Designing a minibinder against a Paenibacillus DUF6985 domain-containing protein

The target was a DUF6985 domain-containing protein from Paenibacillus, possibly a single domain of it: MSEHLTHIQRHEQDWEAQFHSSLFQSEVSVIAYDLDISTEQAEVAVLAFNHLDEHVIASLCQFSWDYCISFCEYVGDVEAPSIQEPLEILKYIKPTALIVENLPEQTEPIVHVELECDWEVEHGLEWLVRGQQILYVGSFDGVNSLENESYYQNYSLNFAYGNTYDNL

The starting minibinder was: PRIEVEDLGRRARITFTYKTGSVLTFEVDEDGNVELLYARYNIPESRHKVHEHASRGNALRAYERLRRRKARR

Backbone model:
């Protein structure tokens, strides 16, 4: 029995559950990409998400805001929301899934989130944090969570490393 | 988006149907080459380039997941 997961449902190749997000004050899905992922592994990710340092959260919000501005400027047909401080971006995004993958036992906790965002409704937003290091913020791509930092530094449209639509 | 995967062995065809009504189909091979086979956009033209770029990445990631599941033995 899990202390942090509810509504556990197993499917043919994966399983899902729900958890409470303190940041978003809402229930959010956990999606485990493999049936072999244990509830204990998923709870590690849930706890990591709910215990992200305030400065990491602020940076995630800043990079999400950078994404929003860059996207809206590039496409030209949508107005960015009027925001004064980075944390305000939270009003315009909604988490849809905490993604859990099979990890070697001694891997740092991974927070991998798929989100909806108001400015890019087709591909949304993705957060990837390993330990307390932000590796990816940008449109949802399903980035692999176990790569070298150089992989993320060079990843297209990764706002965590300043790769914007100007570079597209 | 709704994702349909056609496993063709050493490659796959992956179709995305987005809530906007846009439909894109890619073919991804084992070397990571991604080819756009079909696109019907239901979004403004100003967004087509970014939409294709993001969808191409999604196709590659979806193919990588298919490959991992097949290689689990």
């Amino acid at each position: 029995m899990s202390e942090h997961l509810t509504h556990i449902q197993r499917h043919e190749q994966d399983w899902e559950a729900q958890f409470h997000s303190s940041l978003f004050q809402s229930e959010v899905s956990v999606i485990a990409y493999d049936l072999d992922i244990s509830t204990e592994q998923a709870e590690v990710a849930v706890l990591a998400f709910n215990h992200l340092d305030e400065h990491v959260i602020a940076s995630l919000c800043q990079f999400s805001w950078d994404y929003c501005i860059s996207f809206c400027e590039y496409v030209g047909d949508v107005e960015a929301p009027s925001i004064q401080e980075p944390l305000e971006i939270l009003k315009y995004i909604k988490p849809t899934a905490l993604i859990v993958e099979n990890l070697p036992e001694q891997t740092e906790p991974i927070v991998h989130v798929e989100l909806e965002c108001d400015w890019e409704v087709e591909h949304g937003l993705e957060w990837l944090v390993r330990g307390q290091q932000i590796l990816y913020v940008g449109s949802f791509d399903g980035v692999n969570s176990l790569e070298n930092e150089s992989y993320y530094q060079n990843y297209s449209l990764n706002f965590a490393y300043g790769n914007t639509y100007d570079n597209l | 988006p709704r994702i349909e995967v056609e496993d063709l062995g050493r490659r796959a065809r992956i179709t995305f149907t987005y809530k906007t009504g846009s439909v894109l189909t890619f073919e991804v091979d084992e070397d990571g080459n991604v080819e756009l086979l079909y696109a019907r956009y239901n979004i403004p033209e100003s967004r087509h380039k970014v939409h294709e770029h993001a969808s191409r990445g999604n196709a590659l990631r979806a193919y990588e997941r298919l490959r991992r599941r097949k290689a689990r033995r």

All structures and outcomes here were computed predictions, and none was confirmed by experiment.

The outcome of Ser55Gln, in the binder's helix, was a large loss of predicted binding. Glutamine kept serine's hydrogen bond to target His123 and also pressed against that residue, but binder Tyr18 lost its hold on His123, and binder Asn58 its backbone hydrogen bond to target Asp141. The longer side chain probably crowded the site.

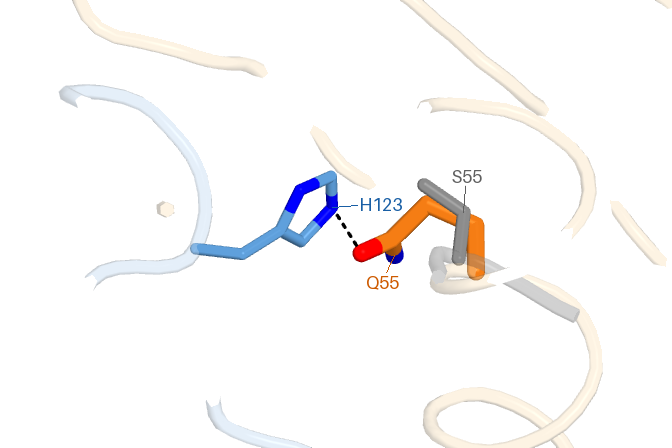
Ser55Gln beside target His123, with the old side chain in gray, the new one in orange and the target residue in blue. These views use one predicted model apiece and draw its polar contacts as dashes; a bond that most other predictions lack is treated as absent in the text.

The helix swap Arg47Asp sharply reduced predicted target engagement relative to the current lead, still the starting design. Arginine had rested against target Val75 and formed a salt bridge with Asp77. With aspartate, the binder could not be placed reliably, plausibly because attraction had become repulsion.

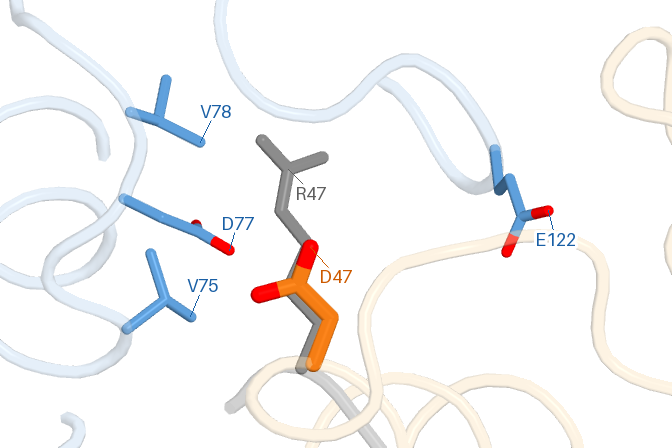
Arg47Asp with target Val75, Asp77, Val78 and Glu122.

As a variant of the current lead, Arg61Val, farther along the helix, was predicted to be a far weaker binder. Arginine had lain across target Asp141 and Gly142, whereas valine reached only Gly142, and binder Asn58 lost its backbone hydrogen bond to Asp141. A short side chain seemed unable to cover this target loop.

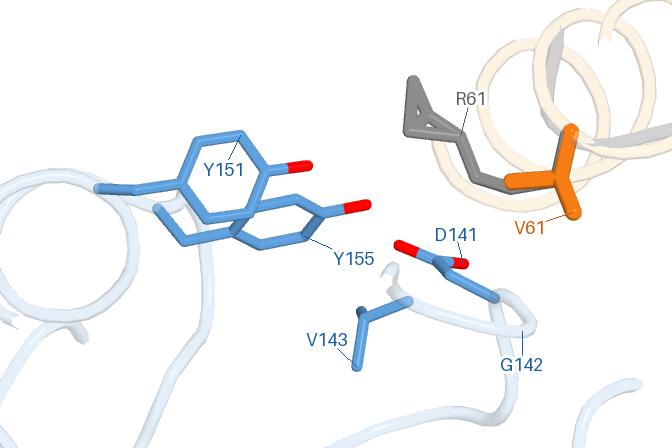
Arg61Val with target Asp141, Gly142, Val143, Tyr151 and Tyr155.

For Ser46Arg, near the start of the helix, the computed verdict was strongly destabilizing for binding. Arginine preserved the hydrogen bond to the backbone of target Val75 but replaced the one to Asp77 with simple packing. No salt bridge formed, a reminder that neighboring opposite charges also need suitable geometry.

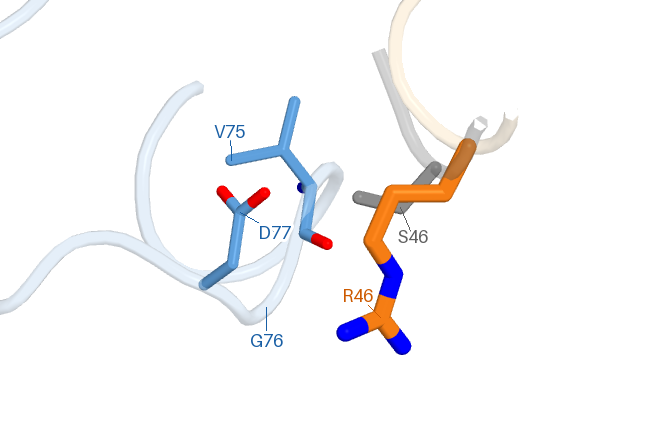
Ser46Arg with target Val75, Gly76 and Asp77.

The outcome of Ser55Leu was a steep fall in predicted binding. Leucine's side chain could not supply serine's hydrogen bond to target His123, and no dependable model of the complex emerged. Both the added bulk and the missing polar group may have mattered.

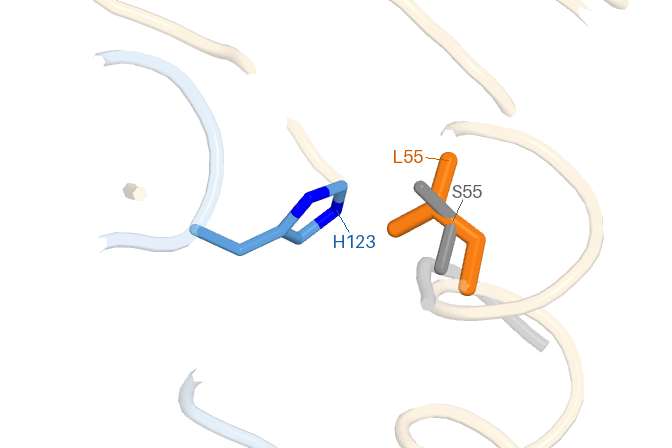
Ser55Leu beside target His123.

At the same position, Ser55Asn reduced predicted engagement relative to the current lead. The hydrogen bond to target His123 survived, and binder Thr20, Ser22 and Ile43 gained contacts with target Glu122, so the contacts did not explain the loss. Taken together, the swaps at position 55 suggested that serine's small size mattered.

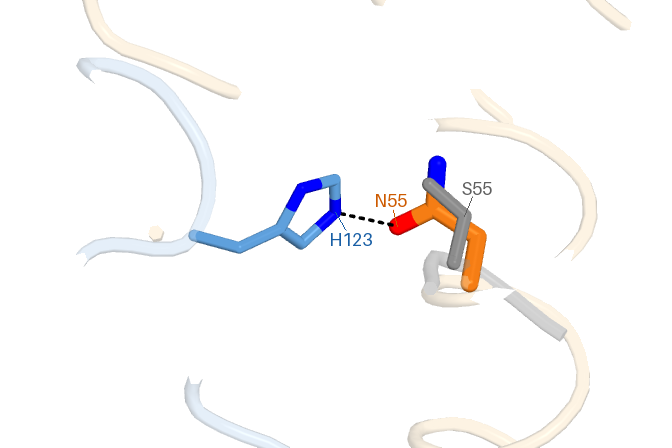
Ser55Asn beside target His123.

The design with Arg72Lys, at the helix's far end, was predicted to bind about as well as the current lead and was not kept. Lysine gave up packing against target Asp34, retained the salt bridge to it and added another to Asp36. Either positive side chain appeared to suit this acidic patch.

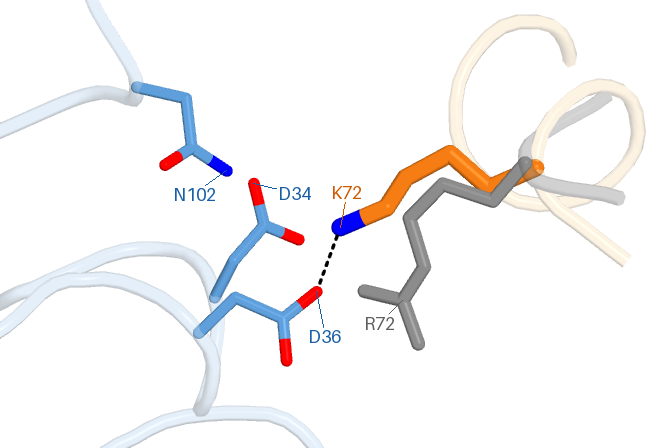
Arg72Lys with target Asp34, Asp36 and Asn102.

The computed verdict on the helix swap Lys49Glu was strongly destabilizing for binding. Lysine had only grazed target Tyr74 and Leu168, yet the variant had no well-defined position on the target. Such faint contacts could not account for this, though a new negative charge may have been unwelcome near so acidic a protein.

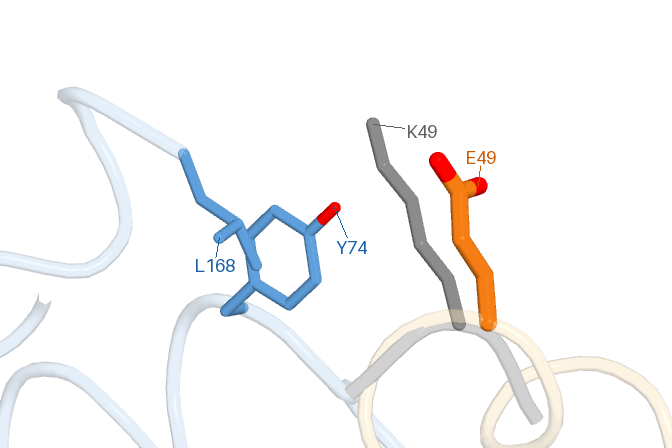
Lys49Glu laid onto the earlier design's pose, with target Tyr74 and Leu168.

The outcome of Pro44Arg, in the loop before the helix, was no real change in predicted binding. Arginine leaned on target Asp77 as proline had and added a salt bridge. The bridge perhaps offered little because binder Arg47 already paired with that aspartate, and the starting design remained the current lead.

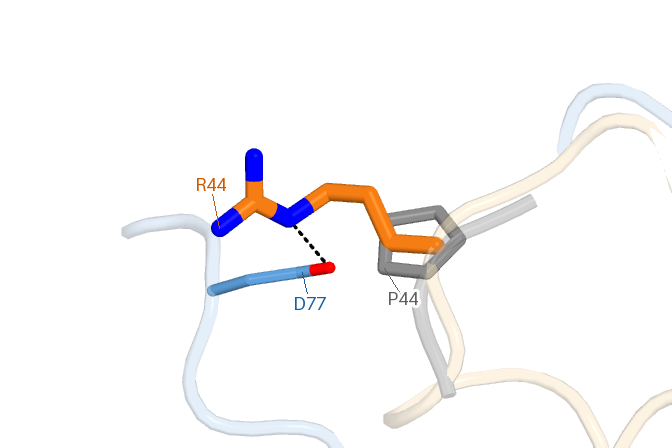
Pro44Arg beside target Asp77.

Tyr18Phe, in the binder's second strand, improved predicted engagement relative to the current lead. Removing the hydroxyl ended a hydrogen bond to target His123, but the ring still sat against Glu122 and His123, and binder Asn58 gained packing with target Asp141. A hydroxyl in an interface must shed water, and its hydrogen bond may not have repaid that cost. This design became the current lead.

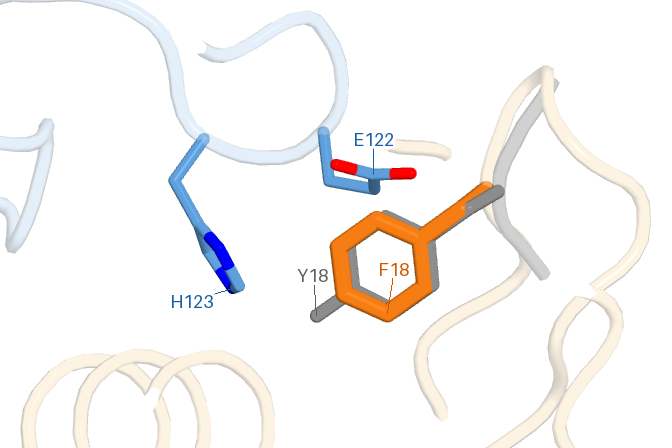
Tyr18Phe with target Glu122 and His123.

As a variant of the current lead, the design adding His51Asp in the helix was predicted to be a stronger binder. Histidine had packed against target Glu122 and His123. Aspartate stayed against His123 and hydrogen bonded to it, while binder Thr20 and Ser22 gained hydrogen bonds to Glu122. Those last bonds had also appeared in weaker designs, making the direct bond to His123 the likelier source of the gain. It apparently outweighed placing a negative charge near target Glu120 and Glu122. The current lead now carried both Tyr18Phe and His51Asp.

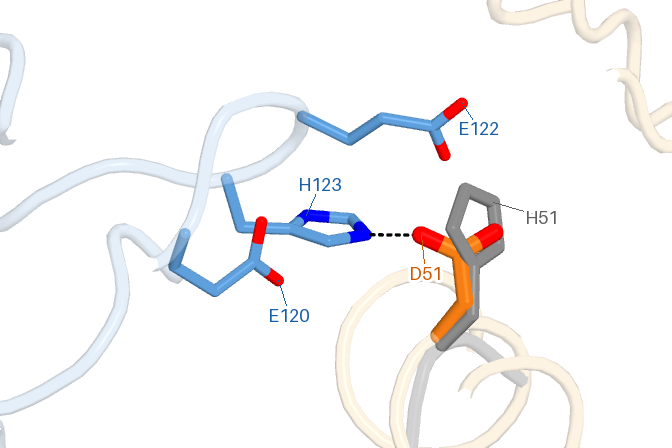
His51Asp with target Glu120, Glu122 and His123.

For Ala54Leu, a helical turn farther on, the computed verdict was strongly destabilizing for binding. Alanine had touched target His123, and leucine reached Ser139 and Leu157 as well. However, binder Lys49 lost a hydrogen bond to target Tyr74, and binder His53 and Asn58 came away from target Leu157 and Phe140, respectively. The larger residue probably wedged the helix out of its seat.

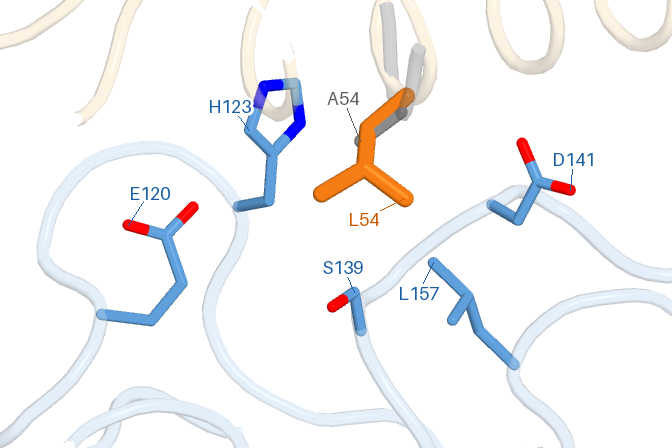
Ala54Leu with target Glu120, His123, Ser139, Asp141 and Leu157.

Lys49Phe brought no real change in predicted binding and was not carried forward. In the current lead, lysine hydrogen bonded to target Tyr74, whereas phenylalanine merely brushed Tyr74 and Leu168. Both the bond and the positive charge thus seemed dispensable, suggesting that the earlier glutamate had suffered from its negative charge.

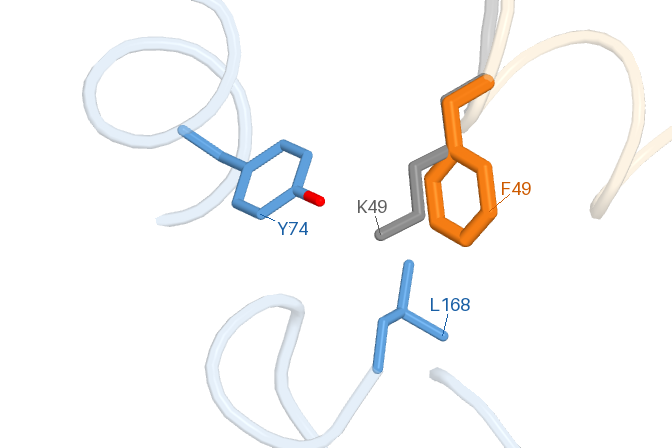
Lys49Phe with target Tyr74 and Leu168.

Ser46Asp greatly reduced predicted engagement relative to the current lead. Serine had hydrogen bonded to target Asp77, and with aspartate the bound arrangement became uncertain. The likely cause was the exchange of a hydrogen bond donor for a carboxylate that faced another carboxylate.

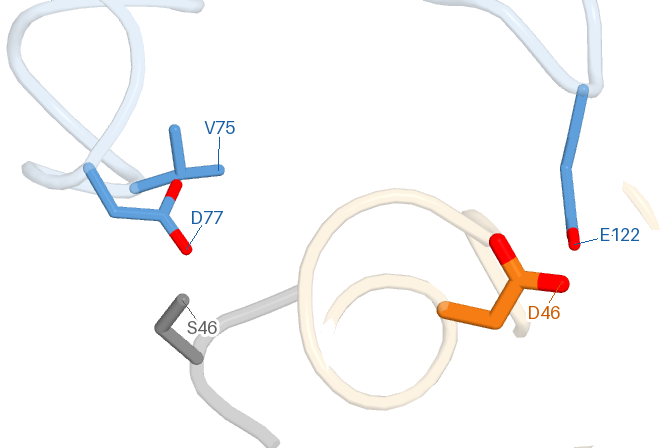
Ser46Asp laid onto the earlier design's pose, with target Val75, Asp77 and Glu122.

The design with the loop swap Ile43Met was predicted to be a weaker binder than the current lead. Both side chains lay against target Glu122, and binder Arg47 and Val50 even gained packing with target Phe71. The contacts left this loss unexplained.

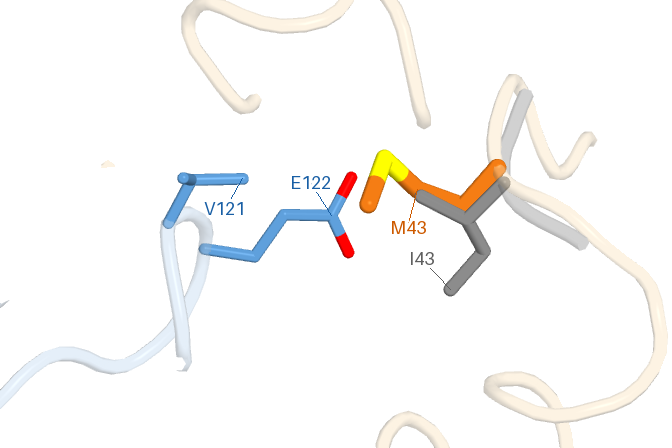
Ile43Met with target Val121 and Glu122.

The computed verdict on Pro44Asn, in the same loop, was strongly destabilizing for binding. Proline had scarcely met target Asp77 in the current lead, while asparagine hydrogen bonded to it and to the backbone of Val75. Meanwhile binder Ser46 lost its own bond to Asp77, and binder Ser22 and Ile43 lost contacts with target Glu122. Since arginine had been tolerated here in the starting design, the trouble may have come from asparagine rearranging its neighbors more than from losing proline.

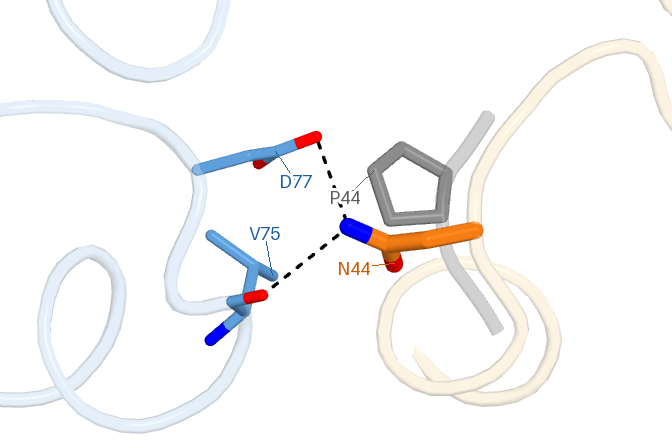
Pro44Asn with target Val75 and Asp77, the old binder laid onto the new pose.

The outcome of Arg61Ala was a loss of predicted binding. In the current lead, this helix arginine stretched along target Asp141, Gly142 and Val143 and hydrogen bonded to Tyr155. Alanine, like valine before it, met only Gly142, which again suggested a need for reach.

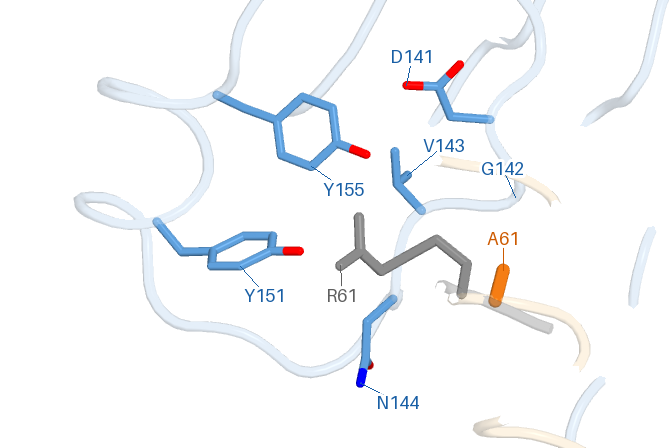
Arg61Ala with target Asp141, Gly142, Val143, Asn144, Tyr151 and Tyr155.

Lys19Leu, in the loop after the second strand, reduced predicted engagement relative to the current lead. Lysine had formed a salt bridge with target Glu116, and leucine found no lasting partner. A new hydrogen bond between binder Glu64 and target Asn144 apparently did not make up for the lost charge pair.

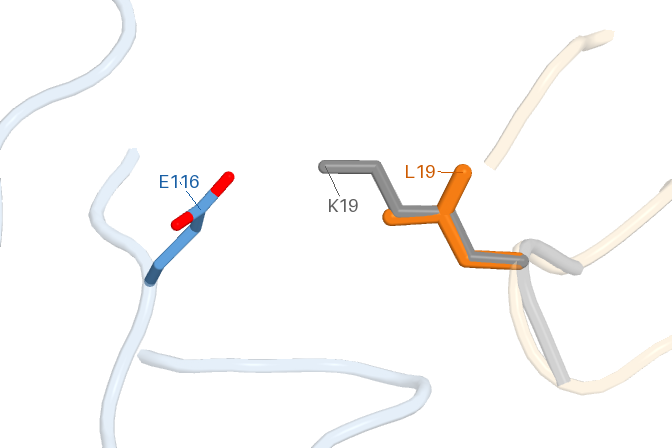
Lys19Leu beside target Glu116.

The best design overall carried Tyr18Phe and His51Asp, had a confidently modelled interface and was predicted to bind far better than the start: PRIEVEDLGRRARITFTFKTGSVLTFEVDEDGNVELLYARYNIPESRHKVDEHASRGNALRAYERLRRRKARR

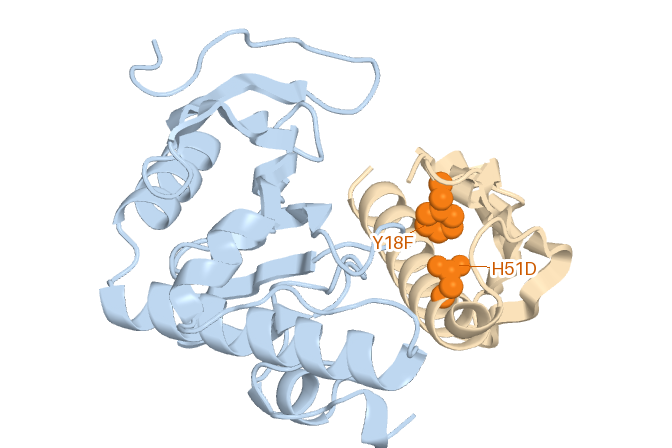
The whole final complex, with the target in pale blue, the binder in pale orange and the changed side chains, Phe18 and Asp51, as orange spheres.

The predictions favored a binder fitted closely around target Glu122 and His123. On the binder, that meant an aromatic ring without a hydroxyl at position 18, an aspartate able to hydrogen bond to His123 at 51, a small alanine at 54 and a small, polar serine at 55. On the flanks, they favored serine at 46 and arginine at 47 facing target Asp77, lysine at 19 for target Glu116, and a long arginine at 61 spanning target Asp141 to Val143 and reaching Tyr155. Other binder positions allowed some choice, with arginine tolerated at 44, phenylalanine at 49 and lysine at 72.

The predictions disfavored extra bulk at binder positions 46, 54 and 55, short side chains at 61, leucine at 19, methionine at 43 and asparagine at 44. They also disfavored negative charge at 46, 47 and 49, although an acid was preferred at 51, where it had a specific hydrogen bond partner. Added contacts alone were a poor guide to predicted binding, especially when they came at the expense of neighboring ones.